The target is an enamine/imine deaminase from Gammaproteobacteria.

Target sequence: MSIKRNNPKPRLADSVEYSGLVYLSGQVPNDLTGDITQQTKDVFAKIDSLLAASNSDKTRILSAQVWIKDIKRDFADFNAVWESWMPIENSPARAAVEANMAREQVLVEIMVIAAQA

Starting antibody Fv, numbered sequentially along each chain: VH: QVQLQQSGSELVRPGASVKLSCKASGYDFEVGFLHWVKQRPGQGLEWIGTIIGLTNETYYDEKFKNKATLTVDTSSSTAFMQLSSLTSEDSAVYFCTRPVSPSSRKPKYFYWGQGTLVTVSA VL: QAVVTQESALTTSPGETVTLTCRSSTGAEIKADEANWVQEKPDHFFTGLIGDASNRAPGVPARFSGSLIGHKAALTITGAQTEDESVYFCALDYKTYLVFGGGTKLTVL

Modelled complex:
């Protein structure tokens, strides 16, 4: 089974496919002017698009790592968006923790591993 | 402040349809689960269905699958429930309700609309 | 669908402590993020009292508290007042659907 690297760049690929799994790189918002709600919606749209391109979707996510810049301030609003997006029967294994991302204005970054159809 | 403002009371004939509205303010309307609930006089509460603004997904109790239709208009932050083929058993007060966190540091609580009375009368 | 069971009626007196309970008919453990308490005031006025099993909504008096006890959700009123005479509903929030109990009519004499 070969490794497929989609849109490789000097430091990462958009996604890596291997053995019926797709690994997304950490997704950050395109529009950094929004609050946690707007940034999270942006990240989810990016994840949906990348998974669809690899014959997957959000219901097939196995693992999600979530980094939030200010978890005390933003966790409730982040989770509201998550719960509206993720069907409860398809909840992945998830960790959500506080971290500083590379750009100061990024409030959320998400990296997922999903099963392909 | 989170507020759910429902449309006014309806007096309708059997067999007709009615469309109830629930206008939301004070939170991002697309985010979260909005529920519709029925209460007949002197009776408890019945869950009718749920709609998610972000995905437009709908969920219905089996009793209401052929009775209620839930929609949203995100541009006006308004949820709608249409009730079809009305009978006297549809005479009730109908509520919209949803969990919303009042801030990121507080847990979610249910906010309720004031209710819309629907009376079905020959 | 699971049925949620509540006491149909309870009677207490001003100053007394009273506890209302809520359980699933399946006996399943009620999780904190599922349990909610709602008060029906006169003229079909509903207000959320307790969210996430134990957290008072803004403006709810401190005498109201929520807890999880032995697979049940509980609403405790410490020092009941005559204005607390109402119907109280347990609501289990499963996100895409809700399950309501039948409501407990609390009488304060």

All the structures and binding effects here are computed predictions, and none has been measured.

We begin with heavy-chain p.Val100Ala and p.Arg105Ser, plus light-chain p.Tyr97His. The predicted bottom line is improved binding. All sit in the CDR3 loops, where only heavy-chain Arg105 reached the target, grazing its Lys72, and none of the replacements makes a steady contact. Elsewhere, heavy-chain Glu30 now packs against target Lys41 and heavy-chain Pro102 against target Ala80, while heavy-chain Val31 leaves target Val81. The benefit may be indirect, through how the loops settle. We keep all three mutations, and this becomes our reference, the best design so far.

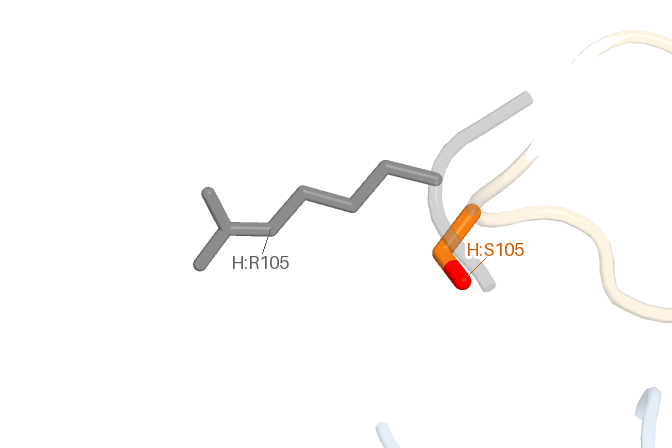
Heavy-chain p.Arg105Ser, old binder overlaid on the new pose, with old side chains gray, new ones orange and target residues blue, though none is near enough to draw here. These views use one predicted model apiece and draw its polar contacts as dashes; some don't hold up in repeat predictions, and the text doesn't count them.

Next come heavy-chain p.Phe33Val and p.Leu54Ala, with light-chain p.Lys95Phe. Against the reference, they are predicted to leave a far poorer binder. In the reference, heavy-chain Phe33 in CDR-H1 rests against target Glu83, which also forms a salt bridge with light-chain Lys95 in CDR-L3. Heavy-chain Leu54 in CDR-H2 nestles against target Lys41, Ser84 and Trp85. The variant cannot be placed reliably, plausibly because it shrinks hydrophobic side chains and removes a charge partner all at once.

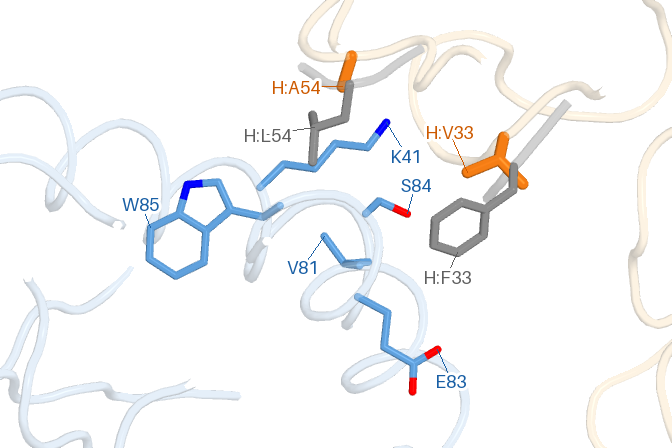
Heavy-chain p.Leu54Ala and p.Phe33Val on the earlier pose, near target Lys41, Glu83, Ser84 and Trp85.

Now take heavy-chain p.Glu57Arg, p.Pro99Arg and p.Ser103Gly. These render the binder more potent in the prediction. At heavy-chain 57, in CDR-H2, glutamate paired with target Lys58. Arginine instead pairs with target Glu89 and lies against target Pro87, so its charged tip and long stem both find partners. In CDR-H3, position 99 makes no steady contact either way, Gly103 gives up serine's faint touch on target Ala76 and Asp77, and Pro102 leaves target Ala80. The arginine at 57 is the most visible explanation, but it isn't tested alone. All three carry forward into the new reference.

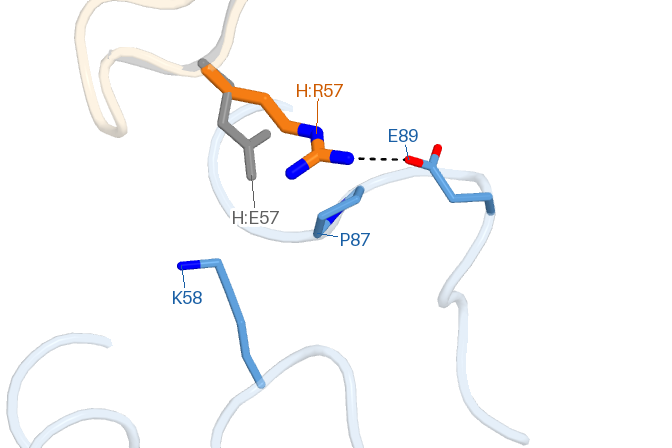
Heavy-chain p.Glu57Arg with target Lys58, Pro87 and Glu89.

Introducing heavy-chain p.Val31Thr, p.Ile52His and p.Lys106Leu sharply decreases predicted affinity. Heavy-chain Val31 was packed against target Ala80 and heavy-chain Ile52 against target Ser84, while heavy-chain Lys106 had no steady partner. No dependable pose emerges. One reading is that these spots on the target helix prefer nonpolar neighbors to a hydroxyl or an imidazole.

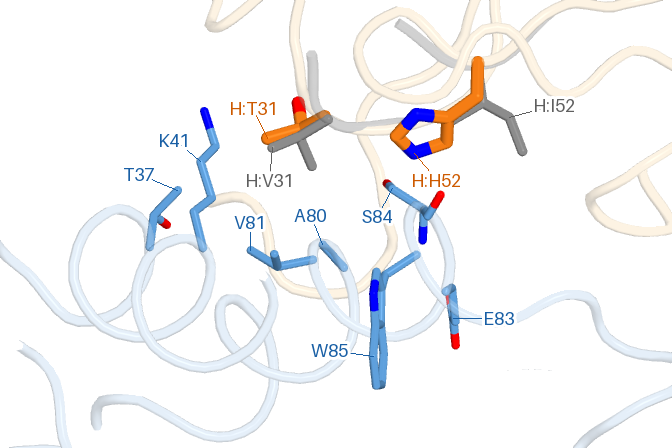
Heavy-chain p.Val31Thr and p.Ile52His on the earlier pose, near target Ala80, Val81 and Ser84.

What about heavy-chain p.Ser101Pro with light-chain p.Ala35Leu and p.Tyr94Phe? The bottom line is that predicted binding is essentially unaffected. These positions, in CDR-H3, CDR-L1 and CDR-L3, have no steady hold on the target before or after, which probably explains the tolerance. The reference stays.

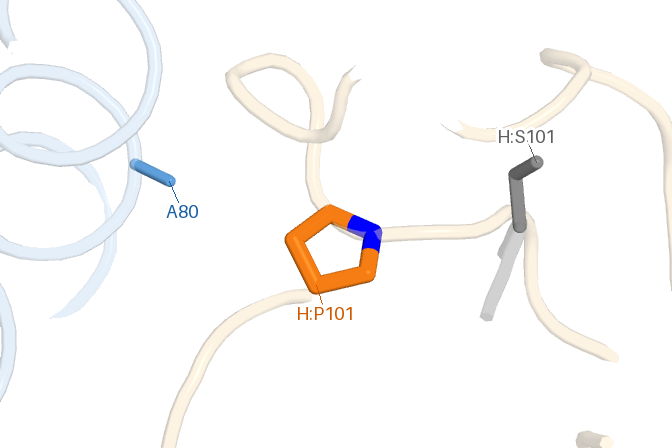
Heavy-chain p.Ser101Pro near target Ala80, old binder overlaid on the new pose.

Heavy-chain p.Asp28Gln and p.Val31Trp, with light-chain p.Lys95Tyr, are predicted to give a much poorer binder than the reference. Heavy-chain 28 loses its salt bridge to target Lys41, and the tryptophan at heavy-chain 31 finds no steady partner where valine met target Ala80. Light-chain 95 abandons target Glu83 for target Ala52, and the antibody adopts a different pose. Removing charges while adding bulk seems to undo the original fit.

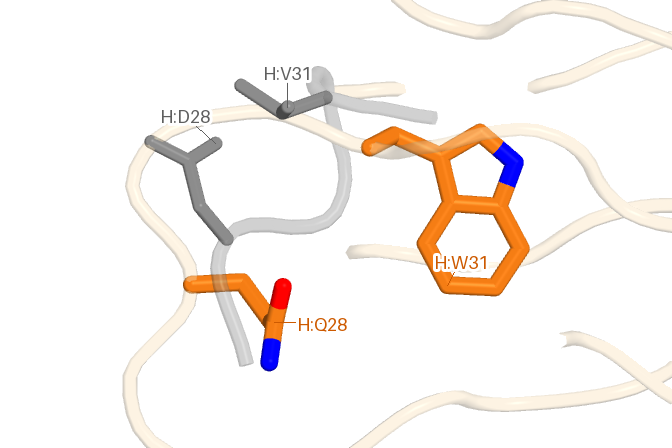
Heavy-chain p.Val31Trp and p.Asp28Gln, old binder overlaid on the new pose, with no target residue close enough to draw.

Heavy-chain p.Ile52Ser, p.Leu54Trp and p.Ser105His render the binder far less potent in the model. The tryptophan keeps leucine's partners and also reaches target Phe44 and Val81, and the histidine packs against target Arg73 where serine skimmed target Asp77. But heavy-chain Ser52 now only brushes target Ser84. Packing is also lost between heavy-chain Thr55 and target Trp85, and between light-chain Lys95 and target Glu83. New contacts in one place can come with losses in another.

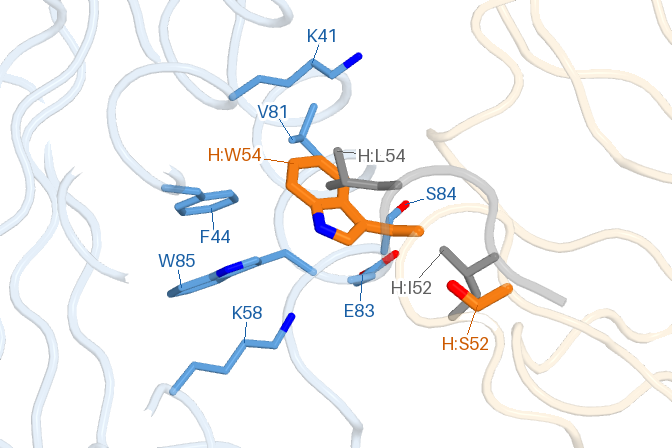
Heavy-chain p.Leu54Trp and p.Ile52Ser, near target Lys41, Phe44, Val81, Ser84 and Trp85.

Introducing heavy-chain p.Leu54Trp with heavy-chain p.Ser105Thr and light-chain p.Thr96Gln greatly lowers the expected affinity. The tryptophan again reaches target Phe44 and Val81, this time losing target Ser84, and the threonine has no steady contact. Light-chain Gln96 settles against target Ile88, and heavy-chain Val31 regains target Val81. Yet heavy-chain Thr55 and light-chain Lys95 lose the same packing as before, even with heavy-chain Ile52 intact. That suggests the large ring disturbs its neighbors' fit.

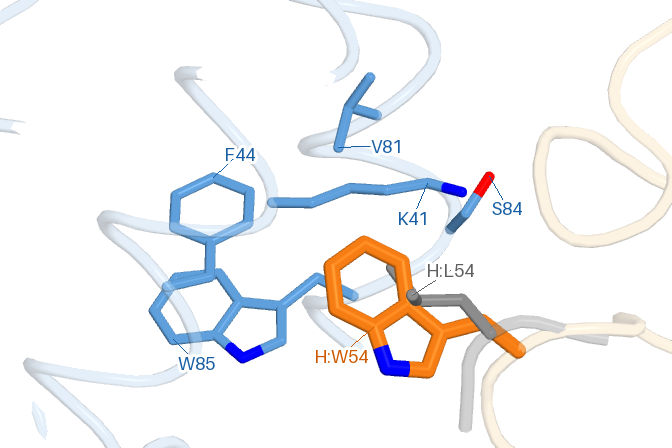
Heavy-chain p.Leu54Trp with target Lys41, Phe44, Val81, Ser84 and Trp85.

For heavy-chain p.Asp28Val, p.Phe33Leu and p.Ser105Leu, the computed bottom line is much poorer binding. Valine cannot replace aspartate's salt bridge to target Lys41, leucine lacks the flat ring that lay against target Glu83, and heavy-chain 105 turns hydrophobic beside target Asp77. Any of these could matter, and there is no trustworthy pose to help us choose.

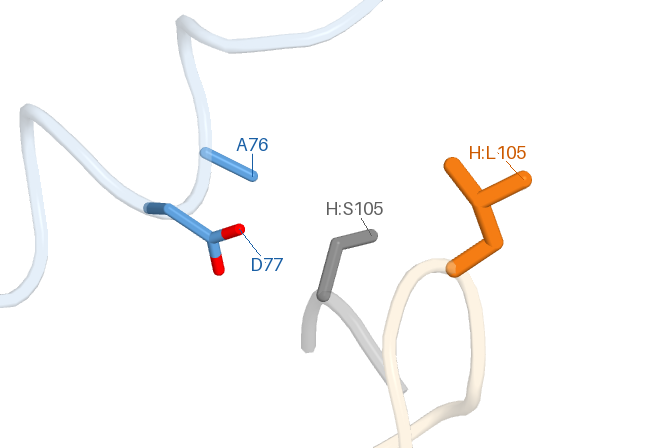
Heavy-chain p.Ser105Leu on the earlier pose, near target Ala76 and Asp77.

Against the reference, heavy-chain p.Gly32Lys, p.Leu54Ser and p.Arg57Ala are predicted to make a far weaker binder. The backbone of heavy-chain Gly32, in CDR-H1, hydrogen-bonds to target Ser84, and such a close approach may leave little room for a side chain. The other mutations remove the leucine that lay against target Trp85 and the arginine that held target Pro87 and Glu89. The pose becomes uncertain.

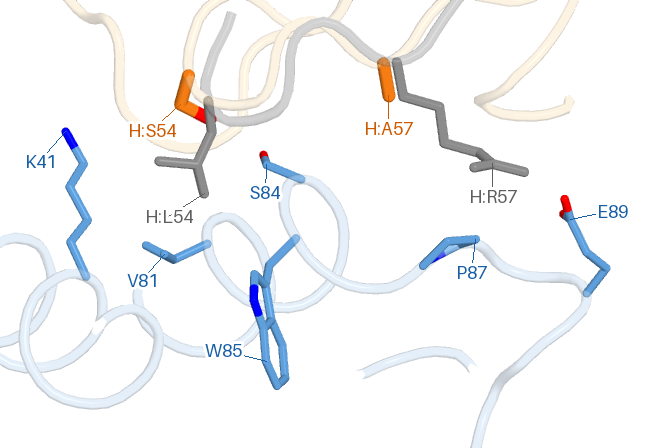
Heavy-chain p.Leu54Ser and p.Arg57Ala on the earlier pose, near target Lys41, Trp85, Pro87 and Glu89.

Heavy-chain p.Asp28Thr, p.Leu54Phe and p.Arg57Lys render the binder much less potent, by prediction. The phenylalanine extends leucine's contacts to target Phe44 and Val81. The lysine keeps the salt bridge to target Glu89 but misses target Pro87, and the neutral threonine loses target Lys41. Again, broader packing comes with no overall benefit.

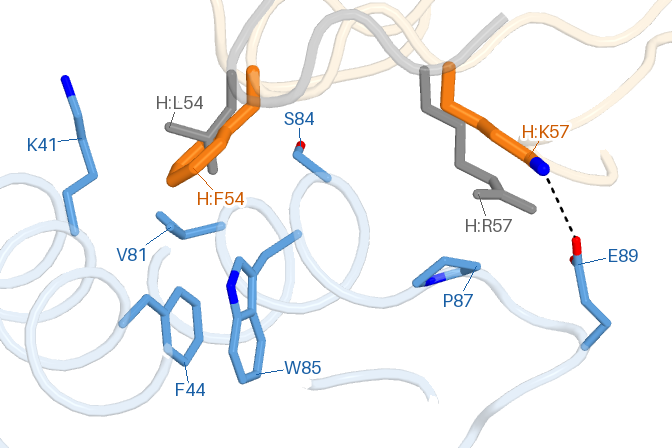
Heavy-chain p.Leu54Phe and p.Arg57Lys with target Lys41, Phe44, Val81, Trp85, Pro87 and Glu89.

Introducing heavy-chain p.Glu30Pro, p.Tyr59Asn and p.Ser105Phe cuts predicted affinity steeply. Heavy-chain Glu30 also formed a salt bridge with target Lys41, and proline both removes that charge and constrains CDR-H1. Heavy-chain Tyr59 only skirted target Pro87, Ile88 and Glu89, as heavy-chain Ser105 did target Asp77. I would suspect the proline, but the mutations come together and the model settles on no clear pose.

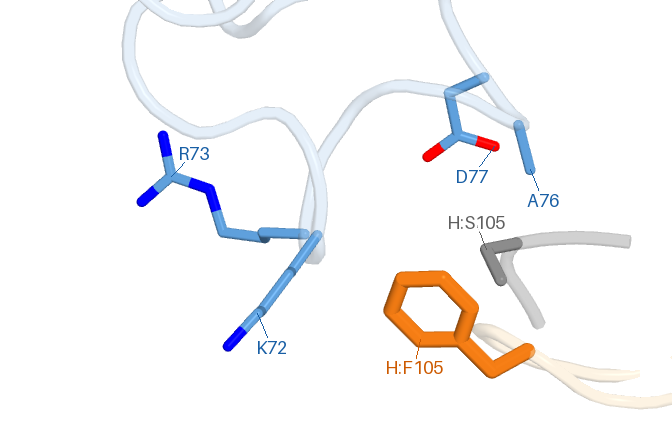
Heavy-chain p.Ser105Phe on the earlier pose, near target Lys72, Arg73, Ala76 and Asp77.

Now consider heavy-chain p.Leu54Phe and p.Arg57Lys together with p.Ser105Asp. The predicted bottom line is poorer binding. Here phenylalanine simply matches leucine's partners, lysine again holds target Glu89 without Pro87, and the new aspartate makes no steady contact. The drop is milder than when the same pair came with heavy-chain p.Asp28Thr. That points to the value of heavy-chain Asp28, although the variants differ at heavy-chain 105 too.

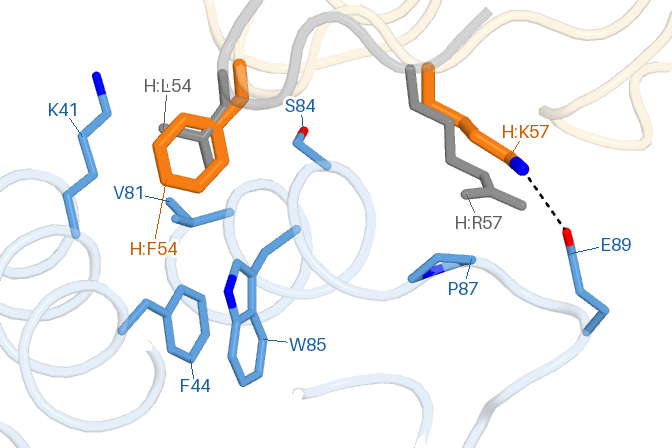
Heavy-chain p.Leu54Phe and p.Arg57Lys with target Lys41, Ser84, Trp85, Pro87 and Glu89.

Heavy-chain p.Gly32Asn, p.Tyr59Asp and p.Ser105Asp are expected to leave a far poorer binder than the reference. No convincing pose is found. The asparagine may crowd the backbone hydrogen bond to target Ser84, and the aspartates put negative charge at positions that bordered target Glu89 and Asp77, where repulsion is plausible.

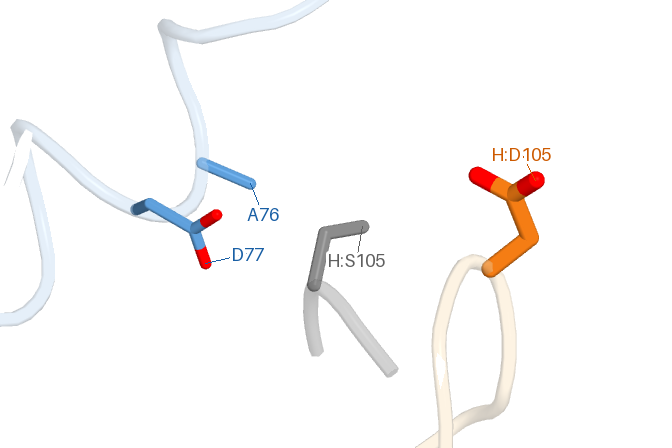
Heavy-chain p.Ser105Asp on the earlier pose, near target Ala76 and Asp77.

Heavy-chain p.Asp28Glu, p.Leu54Val and p.Ser104Asn render the modelled binder far less potent. Glutamate keeps the charge that paired with target Lys41 but is longer, valine is shorter than the leucine that reached target Trp85, and heavy-chain Ser104 only grazed target Asp77. These are conservative changes, yet the pose is unreliable, so exact length and shape may matter as much as chemical class.

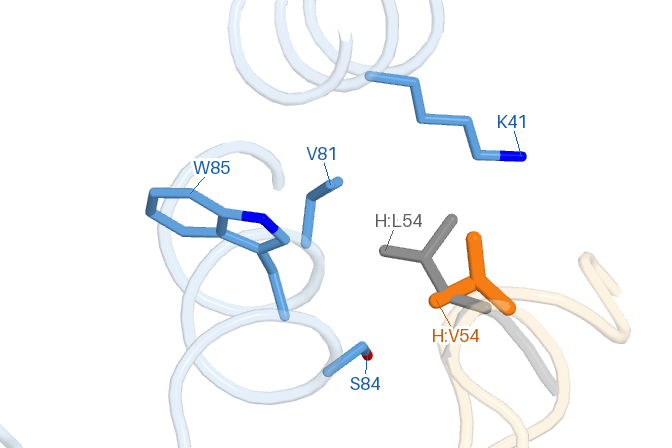
Heavy-chain p.Leu54Val on the earlier pose, near target Lys41, Val81, Ser84 and Trp85.

Introducing heavy-chain p.Gly32Glu and p.Leu54Met with light-chain p.Thr96Glu strongly decreases computed affinity. Once more a side chain appears where glycine approached target Ser84. A flexible methionine replaces the branched leucine, and a charge arrives where threonine lightly touched hydrophobic target Ile88. Without a credible pose, we can't apportion the loss.

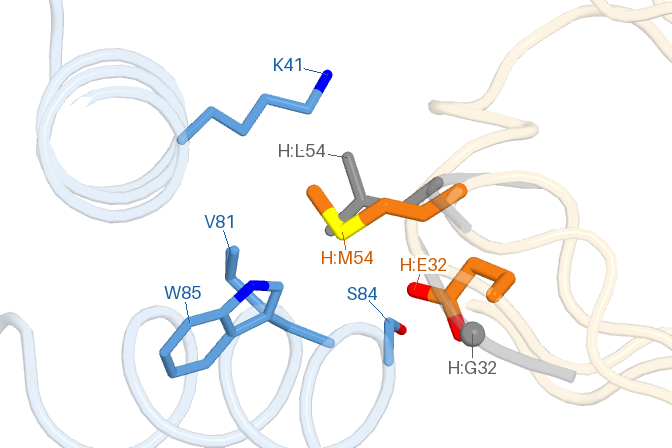
Heavy-chain p.Leu54Met and p.Gly32Glu with target Lys41, Val81, Ser84 and Trp85.

So the best design overall is the third variant, carrying heavy-chain p.Glu57Arg, p.Pro99Arg, p.Val100Ala, p.Ser103Gly and p.Arg105Ser, and light-chain p.Tyr97His. It is predicted to bind far better than the starting antibody, and its interface is modelled with confidence.

Its sequence: VH: QVQLQQSGSELVRPGASVKLSCKASGYDFEVGFLHWVKQRPGQGLEWIGTIIGLTNRTYYDEKFKNKATLTVDTSSSTAFMQLSSLTSEDSAVYFCTRRASPGSSKPKYFYWGQGTLVTVSA VL: QAVVTQESALTTSPGETVTLTCRSSTGAEIKADEANWVQEKPDHFFTGLIGDASNRAPGVPARFSGSLIGHKAALTITGAQTEDESVYFCALDYKTHLVFGGGTKLTVL

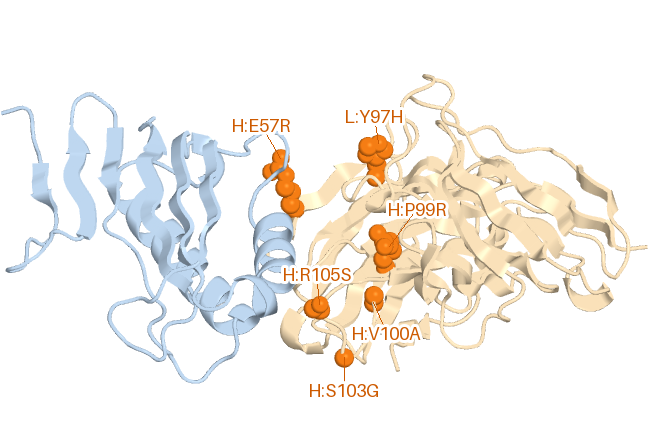
The whole final complex, target pale blue and binder pale orange, with side chains that differ from the start as orange spheres.

What does this target want? The predictions favor an interface carried mainly by CDR-H1 and CDR-H2, with matched charges: heavy-chain Asp28 and Glu30 for target Lys41, light-chain Lys95 for target Glu83, and heavy-chain Arg57 for target Glu89 and neighboring Pro87.

Among those charges, they favor snug nonpolar packing, with heavy-chain Val31 on target Ala80, heavy-chain Phe33 on target Glu83, and heavy-chain Ile52 and Leu54 around target Ser84. Heavy-chain Gly32 hydrogen-bonds to that serine through its own backbone, while heavy-chain Thr55 bonds to the serine's backbone and rests against target Trp85.

The predictions argue against removing those charges, giving heavy-chain 32 a side chain, or replacing heavy-chain Leu54, whether with something smaller, bulkier or more flexible. Since the mutations always come in groups, these preferences are inferences. The room for change appears to lie mostly at loop positions with little or no target contact, particularly in CDR-H3.